# Mutating an antibody against an HPt domain

The target is an HPt domain-containing protein from Endozoicomonas, or possibly one domain of it. The site is a helical surface that mixes charged, polar and hydrophobic side chains.

Target sequence: MLDLTNLQQITDGNRAMLNSLLSEFVRTTDSDLKDLANAVSSQQKDLITRLSHRIKGAASIVGASELAELTGELETKGKQAHPDDSSELLNKIIDCYNDVSKEIDLYK

The binder is an antibody Fv, with heavy and light chains each numbered sequentially.

Starting sequences: VH: EVQLVESGGGLVQPGGSLRLSCAASGFTIKDYAIHWVRQAPGKGLEWVAATSLSRGRTTYADSVKGRFTISADTSKNTAYLQMNSLRAEDTAVYYCARGTTSPPDTFHYWGQGTLVTVSS VL: DIQMTQSPSSLSASVGDRVTITCRASQSIGILLAWYQQKPGKAPKLLIYSFFILGSGVPSRFSGSRSGTDFTLTISSLQPEDFATYYCQQSISGVTFGQGTKVEIK

Backbone model:
Amino acid sequence: MLDLTNLQQITDGNRAMLNSLLSEFVRTTDSDLKDLANAVSSQQKDLITRLSHRIKGAASIVGASELAELTGELETKGKQAHPDDSSELLNKIIDCYNDVSKEIDLYK
Amino acid sequence: EVQLVESGGGLVQPGGSLRLSCAASGFTIKDYAIHWVRQAPGKGLEWVAATSLSRGRTTYADSVKGRFTISADTSKNTAYLQMNSLRAEDTAVYYCARGTTSPPDTFHYWGQGTLVTVSS
Amino acid sequence: DIQMTQSPSSLSASVGDRVTITCRASQSIGILLAWYQQKPGKAPKLLIYSFFILGSGVPSRFSGSRSGTDFTLTISSLQPEDFATYYCQQSISGVTFGQGTKVEIK
Repeated sequence: MLDLTNLQQITDGNRAMLNSLLSEFVRTTDSDLKDLANAVSSQQKDLITRLSHRIKGAASIVGASELAELTGELETKGKQAHPDDSSELLNKIIDCYNDVSKEIDLYK
Repeated sequence: EVQLVESGGGLVQPGGSLRLSCAASGFTIKDYAIHWVRQAPGKGLEWVAATSLSRGRTTYADSVKGRFTISADTSKNTAYLQMNSLRAEDTAVYYCARGTTSPPDTFHYWGQGTLVTVSS
Repeated sequence: DIQMTQSPSSLSASVGDRVTITCRASQSIGILLAWYQQKPGKAPKLLIYSFFILGSGVPSRFSGSRSGTDFTLTISSLQPEDFATYYCQQSISGVTFGQGTKVEIK
């Protein structure tokens, strides 16, 4: 689920710095997912696109590739005229994030 | 409309037995986990037991394990809680609640509860 | 095996107040925390699941957040119908409820 190779290289093996980056990822992604859930429920396409893109970028940096893929899919749906199952895809994103969050908790 | 209706509560002596029913409507009980949660007078919520026919699982709180049995009858769309060897501390309102089709279990629907009093 | 500790046990507040209730898990539960509201003589009602998602028909004045294993329910502007007891629940390992927080009118 989580591949920390990139963060370990960036931090040069500094465990405290790595944990700080993971904590920041969790803090910002918790907030972005809350906003994304609200945007999906109110069908705000531009906000869905921007929030999905932001989460995708953060997920890529920490090595959460499945989360990055799912948020990339939702970003694409936000650009469509009729984003027809954003709620189902959002649920998959939340389930994936739960797994990522548990993995981070175990690591730290 | 999803509804859960508990029945079978009443007064029973310590050591006695009672069977609670949770009649479901608006959904098929086979597709969801059914949970029992109890609340002693003036106290908080305590999870008791769960059954999931789709997952083939039945689980119990340690406080009731060996004394209570949860089951379901799909032909009646009803779950049951068989309570044996009852004690005064089992006195509570017993709610049934519908979990989800997959974890995590959160309880979007609750019954109104049925009171069980265990007293001499 | 997971203990859920709520604080405070009770609080008094006025209509319009911002209210916060905290629930601490004894170990990591990821995002798997729910909040329930219960009024006297009634069954609990789901407010929030996955710590931040509002249940159906729940007003936006309710919100959830977390920091590590500490979870917070916030009511941004308390309304008369919000005087109730609130429970948190984890479901990662069995089902465990917090002890409850009673919100009373001042």

At the start, the light chain makes the steady contacts. Its Ile31, Leu32, Phe51, Phe52 and Ile53 together cover target Asp30, Leu33, Lys34, Ile94, Tyr97 and Asn98. Light Arg66 forms a salt bridge with target Asp30, light Ser28 hydrogen-bonds to target Asp105, and light Ile92 rests against target Lys102.

Every structure and outcome here is a computed prediction, not a measurement. Each design is made from and compared with the best so far, called the parent.

## Design 1: light Ser50Ala

Briefly, what does light Ser50Ala do to binding?

Prediction: It impairs it.

Light Ser50, in CDR-L2, only grazes target Ile94. With its hydroxyl removed, the antibody can no longer be placed confidently on the target, a result that so faint a contact doesn't explain. Serine stays.

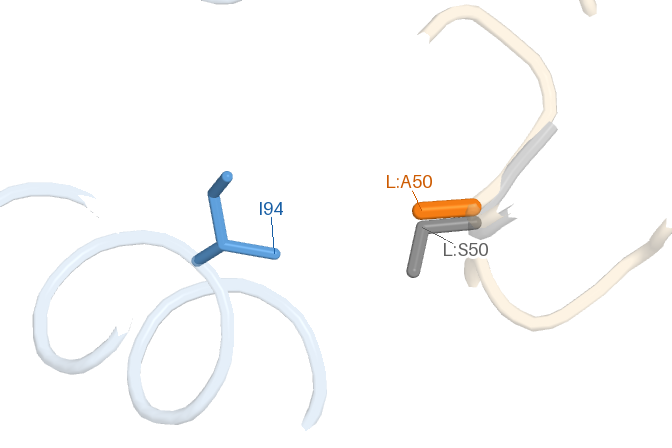
Light Ser50Ala overlaid on the parent's pose, with the old side chain gray, the new one orange and target Ile94 blue. The close-ups each come from a single predicted structure, whose polar contacts are dashed; only those that persist from model to model count as bonds in the text.

## Design 2: light Phe51Ala

Does light Phe51Ala bring stronger binding than the parent's?

Prediction: Yes, much stronger.

Light Phe51, in CDR-L2, lies against target Asp30, whereas alanine makes no lasting contact. Light Phe52 now trades target Ile94 for Asp30, and light Gly64 gains a backbone hydrogen bond to target Lys34. Removing a bulky ring from beside a carboxylate may let the loop settle more comfortably. This design becomes the parent.

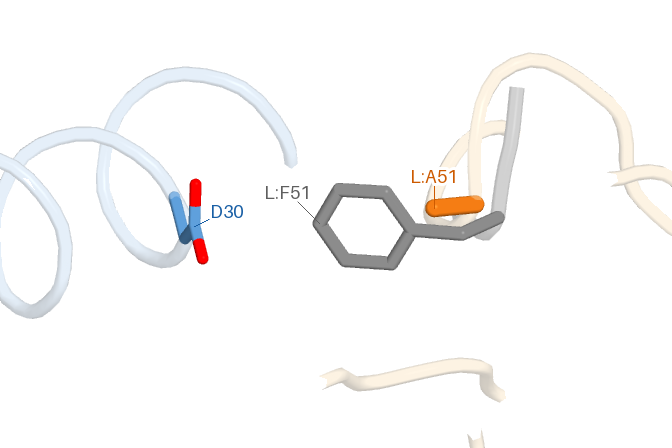
Light Phe51Ala beside target Asp30.

## Design 3: heavy Thr28Ser

Is heavy Thr28Ser a mutation I'd regret ordering?

Prediction: Not really; binding is about the same.

Neither threonine nor serine at this CDR-H1 position holds on to the target, so the lost methyl group probably has little to affect. The parent keeps threonine.

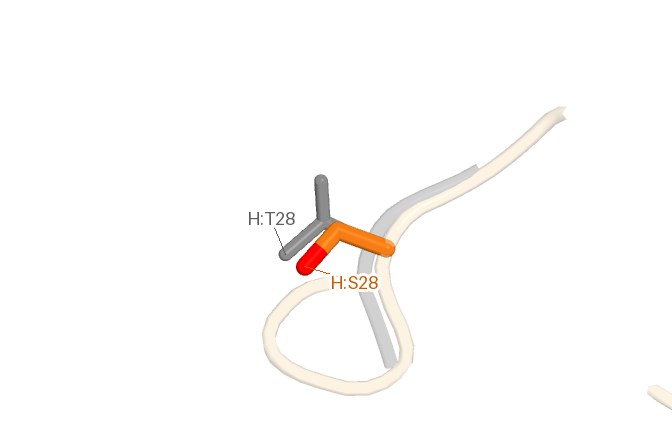
Heavy Thr28Ser, with no target residue near enough to draw.

## Design 4: light Ile31Leu

Does light Ile31Leu do anything to binding at all?

Prediction: Yes, it weakens it.

Both versions of this CDR-L1 residue sit against target Tyr97 and Asn98, with a backbone hydrogen bond to the latter, so the contacts don't explain the loss. Perhaps isoleucine, which branches closer to the backbone, fits the surface better. It is retained.

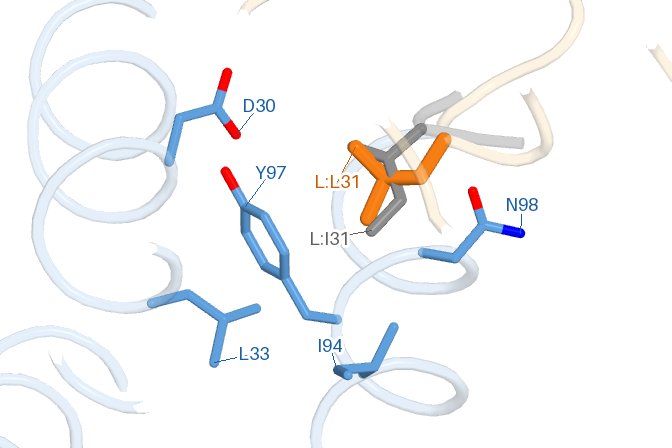
Light Ile31Leu among target Asp30, Leu33, Ile94, Tyr97 and Asn98.

## Design 5: light Gly30Leu

True or false: relative to the parent, light Gly30Leu favors binding?

Prediction: False; it strongly disfavors it.

Light Gly30, in CDR-L1, skims target Asn98, Ser101, Lys102 and Asp105. With leucine, no reliable bound arrangement emerges. The loop likely passes too close to the helix to fit a large side chain, so glycine stays.

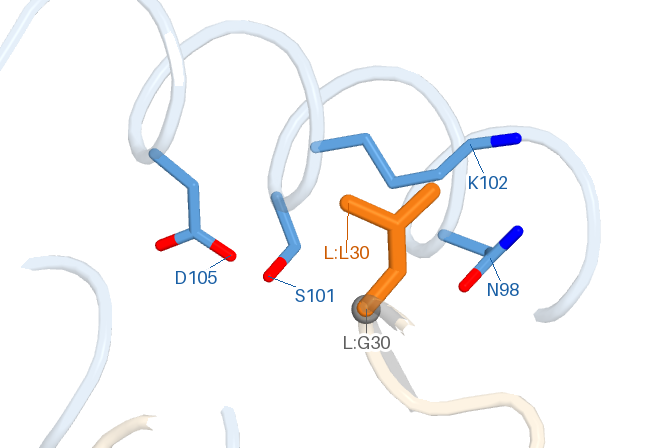
Light Gly30Leu overlaid on the parent's pose, near target Asn98, Ser101, Lys102 and Asp105.

## Design 6: light Phe52Lys

Does light Phe52Lys make a better, worse or equivalent binder?

Prediction: A far worse binder.

The ring of light Phe52, in CDR-L2, leans on target Asp30 and Lys34, while the lysine variant's placement is uncertain. Lysine might seem a good partner for the aspartate, but it gives up hydrophobic surface and may be repelled by target Lys34. The mutation is dropped.

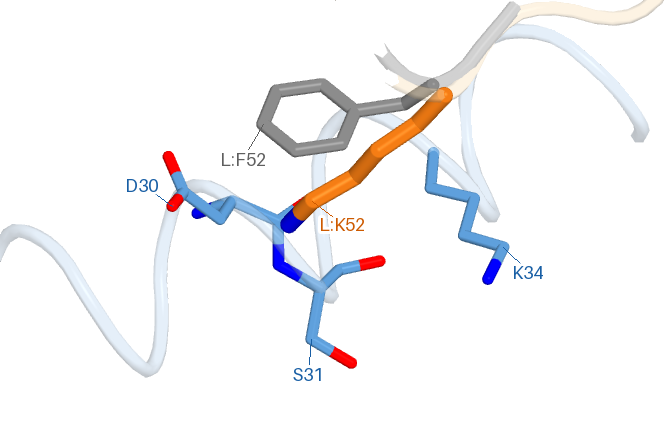
Light Phe52Lys overlaid on the parent's pose, near target Asp30, Ser31 and Lys34.

## Design 7: light Leu32Thr

In short, how does light Leu32Thr affect binding?

Prediction: It improves it.

Leucine at this CDR-L1 position presses against target Asn98, and threonine hydrogen-bonds to it instead. A smaller, polar side chain plausibly suits that amide better than a greasy one. The mutation is carried forward.

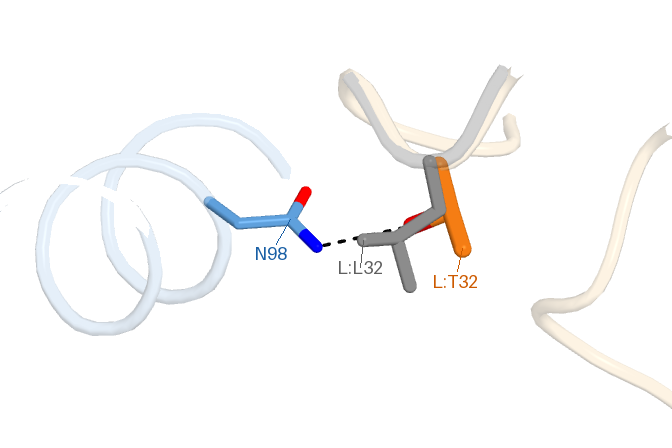
Light Leu32Thr next to target Asn98.

## Design 8: heavy Pro103Arg

Does heavy Pro103Arg give tighter binding than the parent's?

Prediction: Yes, binding tightens.

Heavy Pro103, in CDR-H3, has no consistent contact with the target. Arginine reaches across to form a salt bridge with target Asp95, hydrogen-bond to Asn91 and lie along Ile94. Its length and charge appear to outweigh the loss of a hydrogen bond between heavy Ser102 and target Asp95. This is the new parent.

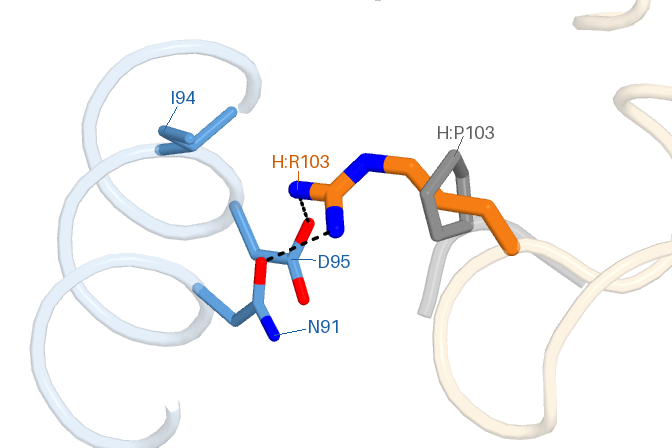
Heavy Pro103Arg with target Asn91, Ile94 and Asp95.

## Design 9: light Ile92Asp

As far as binding goes, would I regret ordering light Ile92Asp?

Prediction: No, it improves binding.

In CDR-L3, a nonpolar contact with target Lys102 becomes a salt bridge, and that charge pairing is the likely benefit. Elsewhere, heavy Ser102 now touches and hydrogen-bonds to target Asn91, while heavy Arg103 loses a hydrogen bond to that residue and light Thr32 loses its bond to target Asn98. The aspartate is kept.

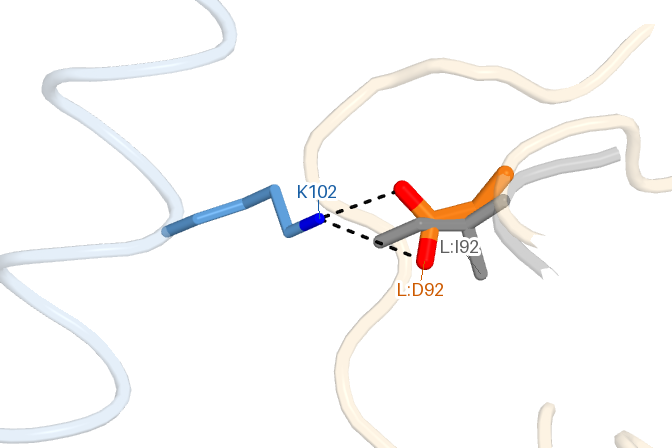
Light Ile92Asp beside target Lys102.

## Design 10: light Leu54Lys

Does light Leu54Lys make any difference to binding?

Prediction: Not really, it's neutral.

Light Leu54, in CDR-L2, just brushes target Asn38, and lysine forms a hydrogen bond with it. The bond may only repay the cost of pinning down a flexible, well-hydrated side chain. The parent is unchanged.

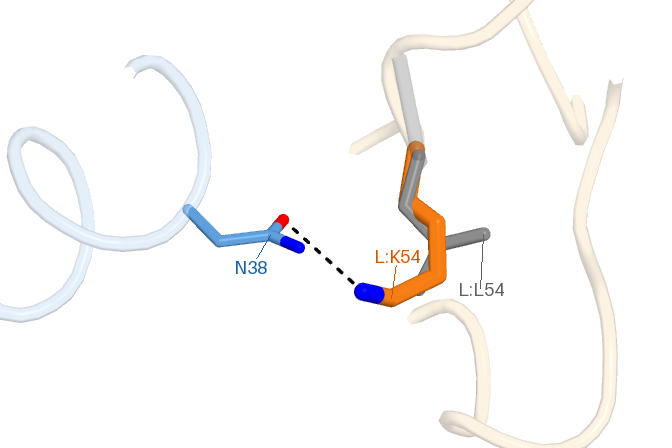
Light Leu54Lys next to target Asn38.

## Design 11: light Ile29Thr

True or false: light Ile29Thr helps the parent bind?

Prediction: False; binding is essentially unaffected.

Either side chain at this CDR-L1 position makes only glancing contact with target Asn98 and Lys102. The backbone hydrogen bond from light Gly64 to target Lys34 disappears without evident cost. Isoleucine stays.

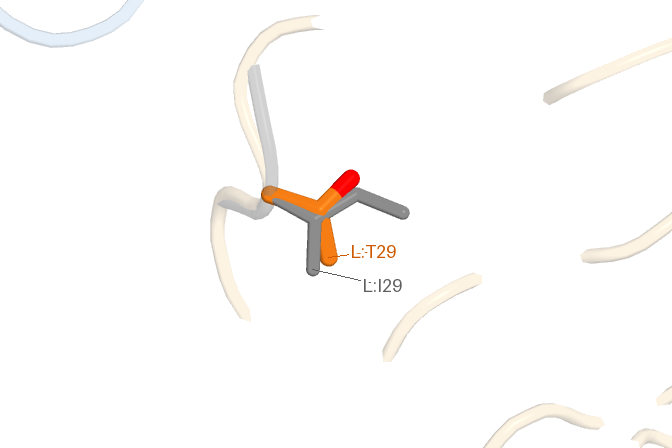
Light Ile29Thr, with no target residue close enough to show.

## Design 12: light Phe52Asn

How does light Phe52Asn rate as a binder: better, worse or equivalent?

Prediction: Worse.

In the current parent, light Phe52 covers target Asp30, Leu33 and Lys34. Asparagine still meets Lys34 and hydrogen-bonds to the backbone of Asp30, but leaves Leu33. Light Asp92 gains packing against target Lys102, and light Gly64 loses its hydrogen bond. As with lysine, a polar group seems a poor substitute for hydrophobic surface here, and phenylalanine remains.

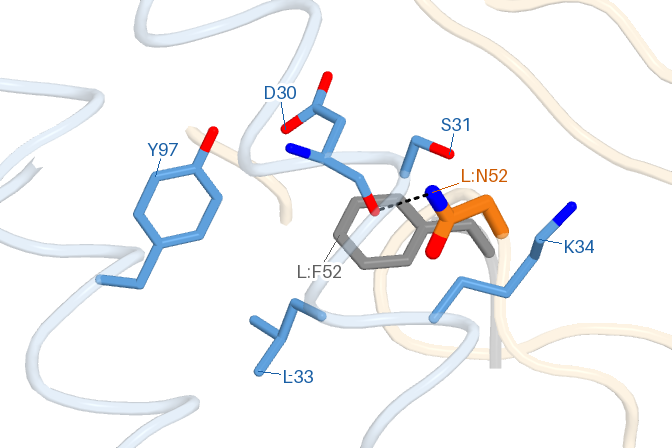
Light Phe52Asn among target Asp30, Ser31, Leu33, Lys34 and Tyr97.

## Design 13: heavy Asp105Asn

Briefly, what is the effect of heavy Asp105Asn on binding?

Prediction: Little or none.

This CDR-H3 residue has no stable target contact in either form, which may be why removing its charge matters so little. The light Gly64 bond to target Lys34 drops out here too. The mutation is not kept.

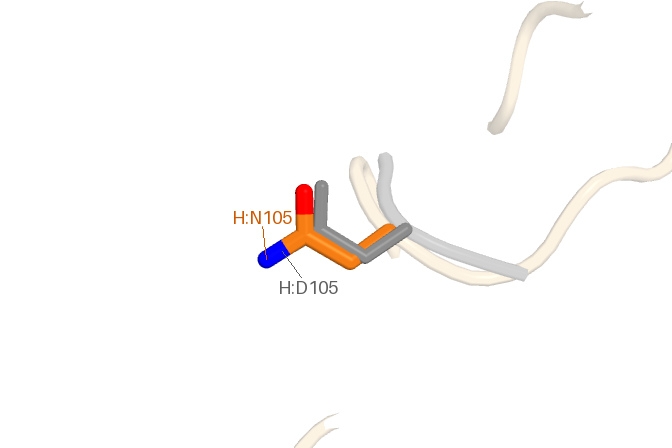
Heavy Asp105Asn, with no target residue within drawing range.

## Design 14: light Gly30Thr

Does light Gly30Thr strengthen binding over the parent?

Prediction: No, binding weakens sharply.

Where glycine only skims the helix, threonine hydrogen-bonds to target Asn98 and presses on Lys102. However, heavy Ser102 loses its hold on target Asn91, and light Ser28 no longer packs against target Asp105. Together with the leucine result, this suggests that a side chain here disturbs the wider fit, through crowding or a change in loop shape. Glycine stays.

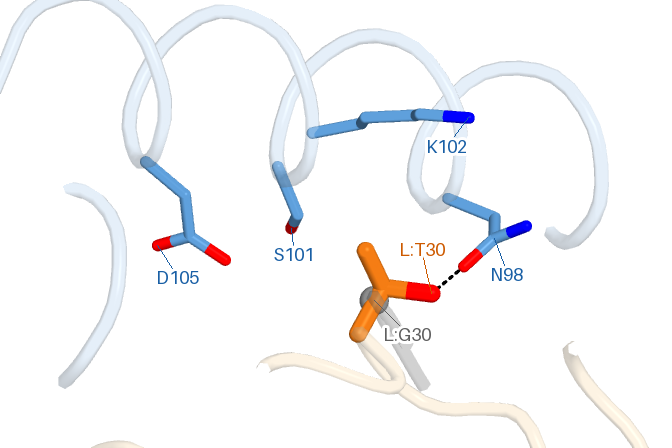
Light Gly30Thr with target Asn98, Ser101, Lys102 and Asp105.

## Design 15: light Thr32Asn

Would I be sorry to have ordered light Thr32Asn?

Prediction: Not really; binding holds about level.

In this parent, light Thr32 only grazes target Asn98, and asparagine does the same. The earlier gain at this position may therefore owe more to replacing leucine with something compact and polar than to a particular hydrogen bond. Threonine is retained.

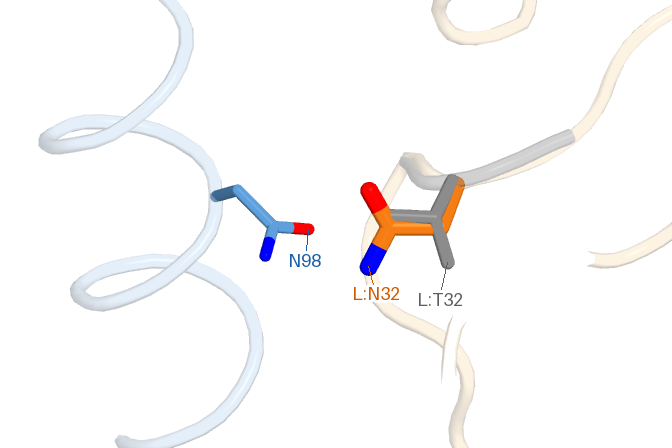
Light Thr32Asn beside target Asn98.

## Design 16: heavy Thr101Glu

Does heavy Thr101Glu change binding at all?

Prediction: No, it's roughly neutral.

Although it shares CDR-H3 with heavy Arg103, this position makes no lasting target contact as threonine or glutamate. The added charge apparently finds no partner, and the parent stands.

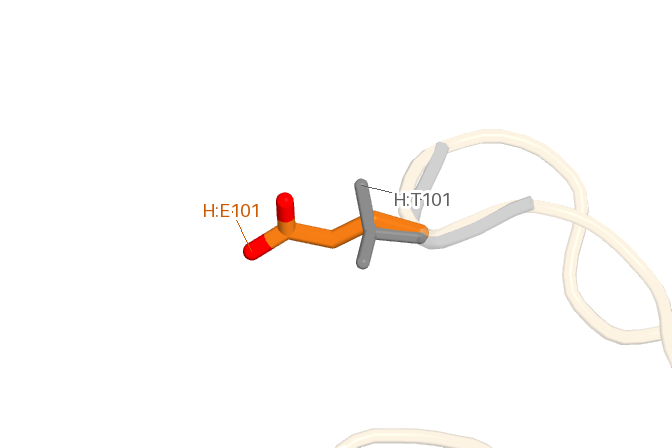
Heavy Thr101Glu, with no target residue near enough to appear.

## Design 17: light Phe52Val

True or false: compared with the parent, light Phe52Val favors binding?

Prediction: False; binding is about equal.

Valine keeps the ring's contacts with target Asp30 and Lys34, and light Ile53 takes over the one with target Leu33. The light Gly64 hydrogen bond is lost. Set beside lysine and asparagine, valine suggests that this position needs hydrophobic character but not necessarily a ring. The parent keeps phenylalanine.

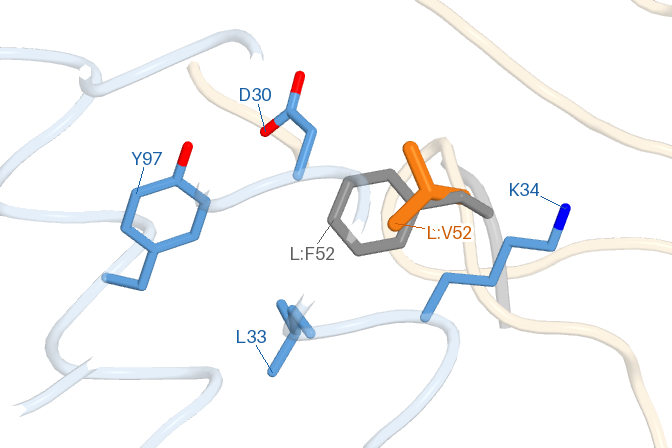
Light Phe52Val among target Asp30, Leu33, Lys34 and Tyr97.

## Design 18: light Ser28Leu

Is the binder better, worse or equivalent with light Ser28Leu?

Prediction: Equivalent.

Light Ser28, in CDR-L1, touches and hydrogen-bonds to target Asp105, while leucine only touches it. Light Ile31 also loses contact with target Tyr97, and light Gly64 its bond to target Lys34. The contacts don't show why these losses are tolerated. Serine stays.

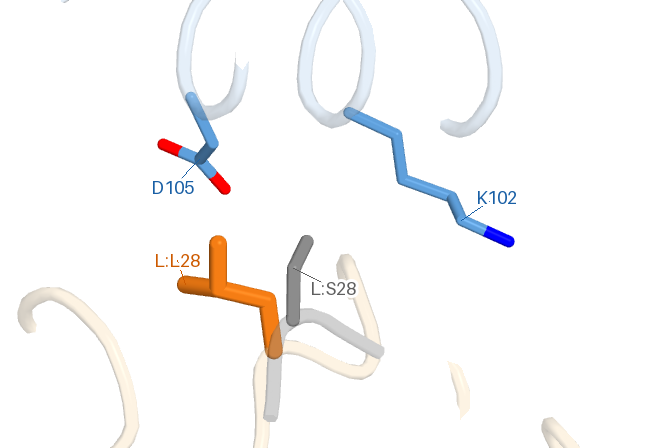
Light Ser28Leu near target Lys102 and Asp105.

## The best design

Design 9 is the best overall, and is predicted to bind far better than the starting antibody. It carries light Phe51Ala + light Leu32Thr + heavy Pro103Arg + light Ile92Asp.

Final sequences: VH: EVQLVESGGGLVQPGGSLRLSCAASGFTIKDYAIHWVRQAPGKGLEWVAATSLSRGRTTYADSVKGRFTISADTSKNTAYLQMNSLRAEDTAVYYCARGTTSRPDTFHYWGQGTLVTVSS VL: DIQMTQSPSSLSASVGDRVTITCRASQSIGITLAWYQQKPGKAPKLLIYSAFILGSGVPSRFSGSRSGTDFTLTISSLQPEDFATYYCQQSDSGVTFGQGTKVEIK

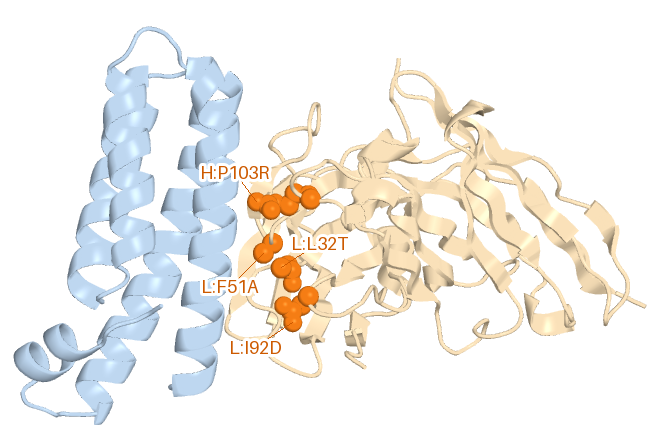
The whole final complex, with the target pale blue, the binder pale orange and side chains that differ from the start as orange spheres.

## What this target wants

The predictions favor a hydrophobic center flanked by matched charges. In the center, light Ile31 lies on target Tyr97 and Asn98, where isoleucine is preferred to leucine. Light position 52 favors a nonpolar side chain, phenylalanine or valine, against target Asp30 and Lys34. Around them, heavy Arg103 pairs with target Asp95 and light Asp92 with target Lys102.

The modelled interface also includes light Ile53 on target Ala37 and Ile94, heavy Ser102 on target Asn91, and the light framework's Arg66 on target Asp30, Tyr97 and Ser101, though no mutation tests their importance.

Small residues matter too: the predictions favor glycine at light 30, alanine over phenylalanine at light 51, and a compact polar residue at light 32. They argue against adding bulk at light 30, putting a polar or charged group at light 52, or removing the hydroxyl of light Ser50. Mutations away from the interface bring no predicted gain, and an extra hydrogen bond is no guarantee of one, especially if the surrounding fit suffers.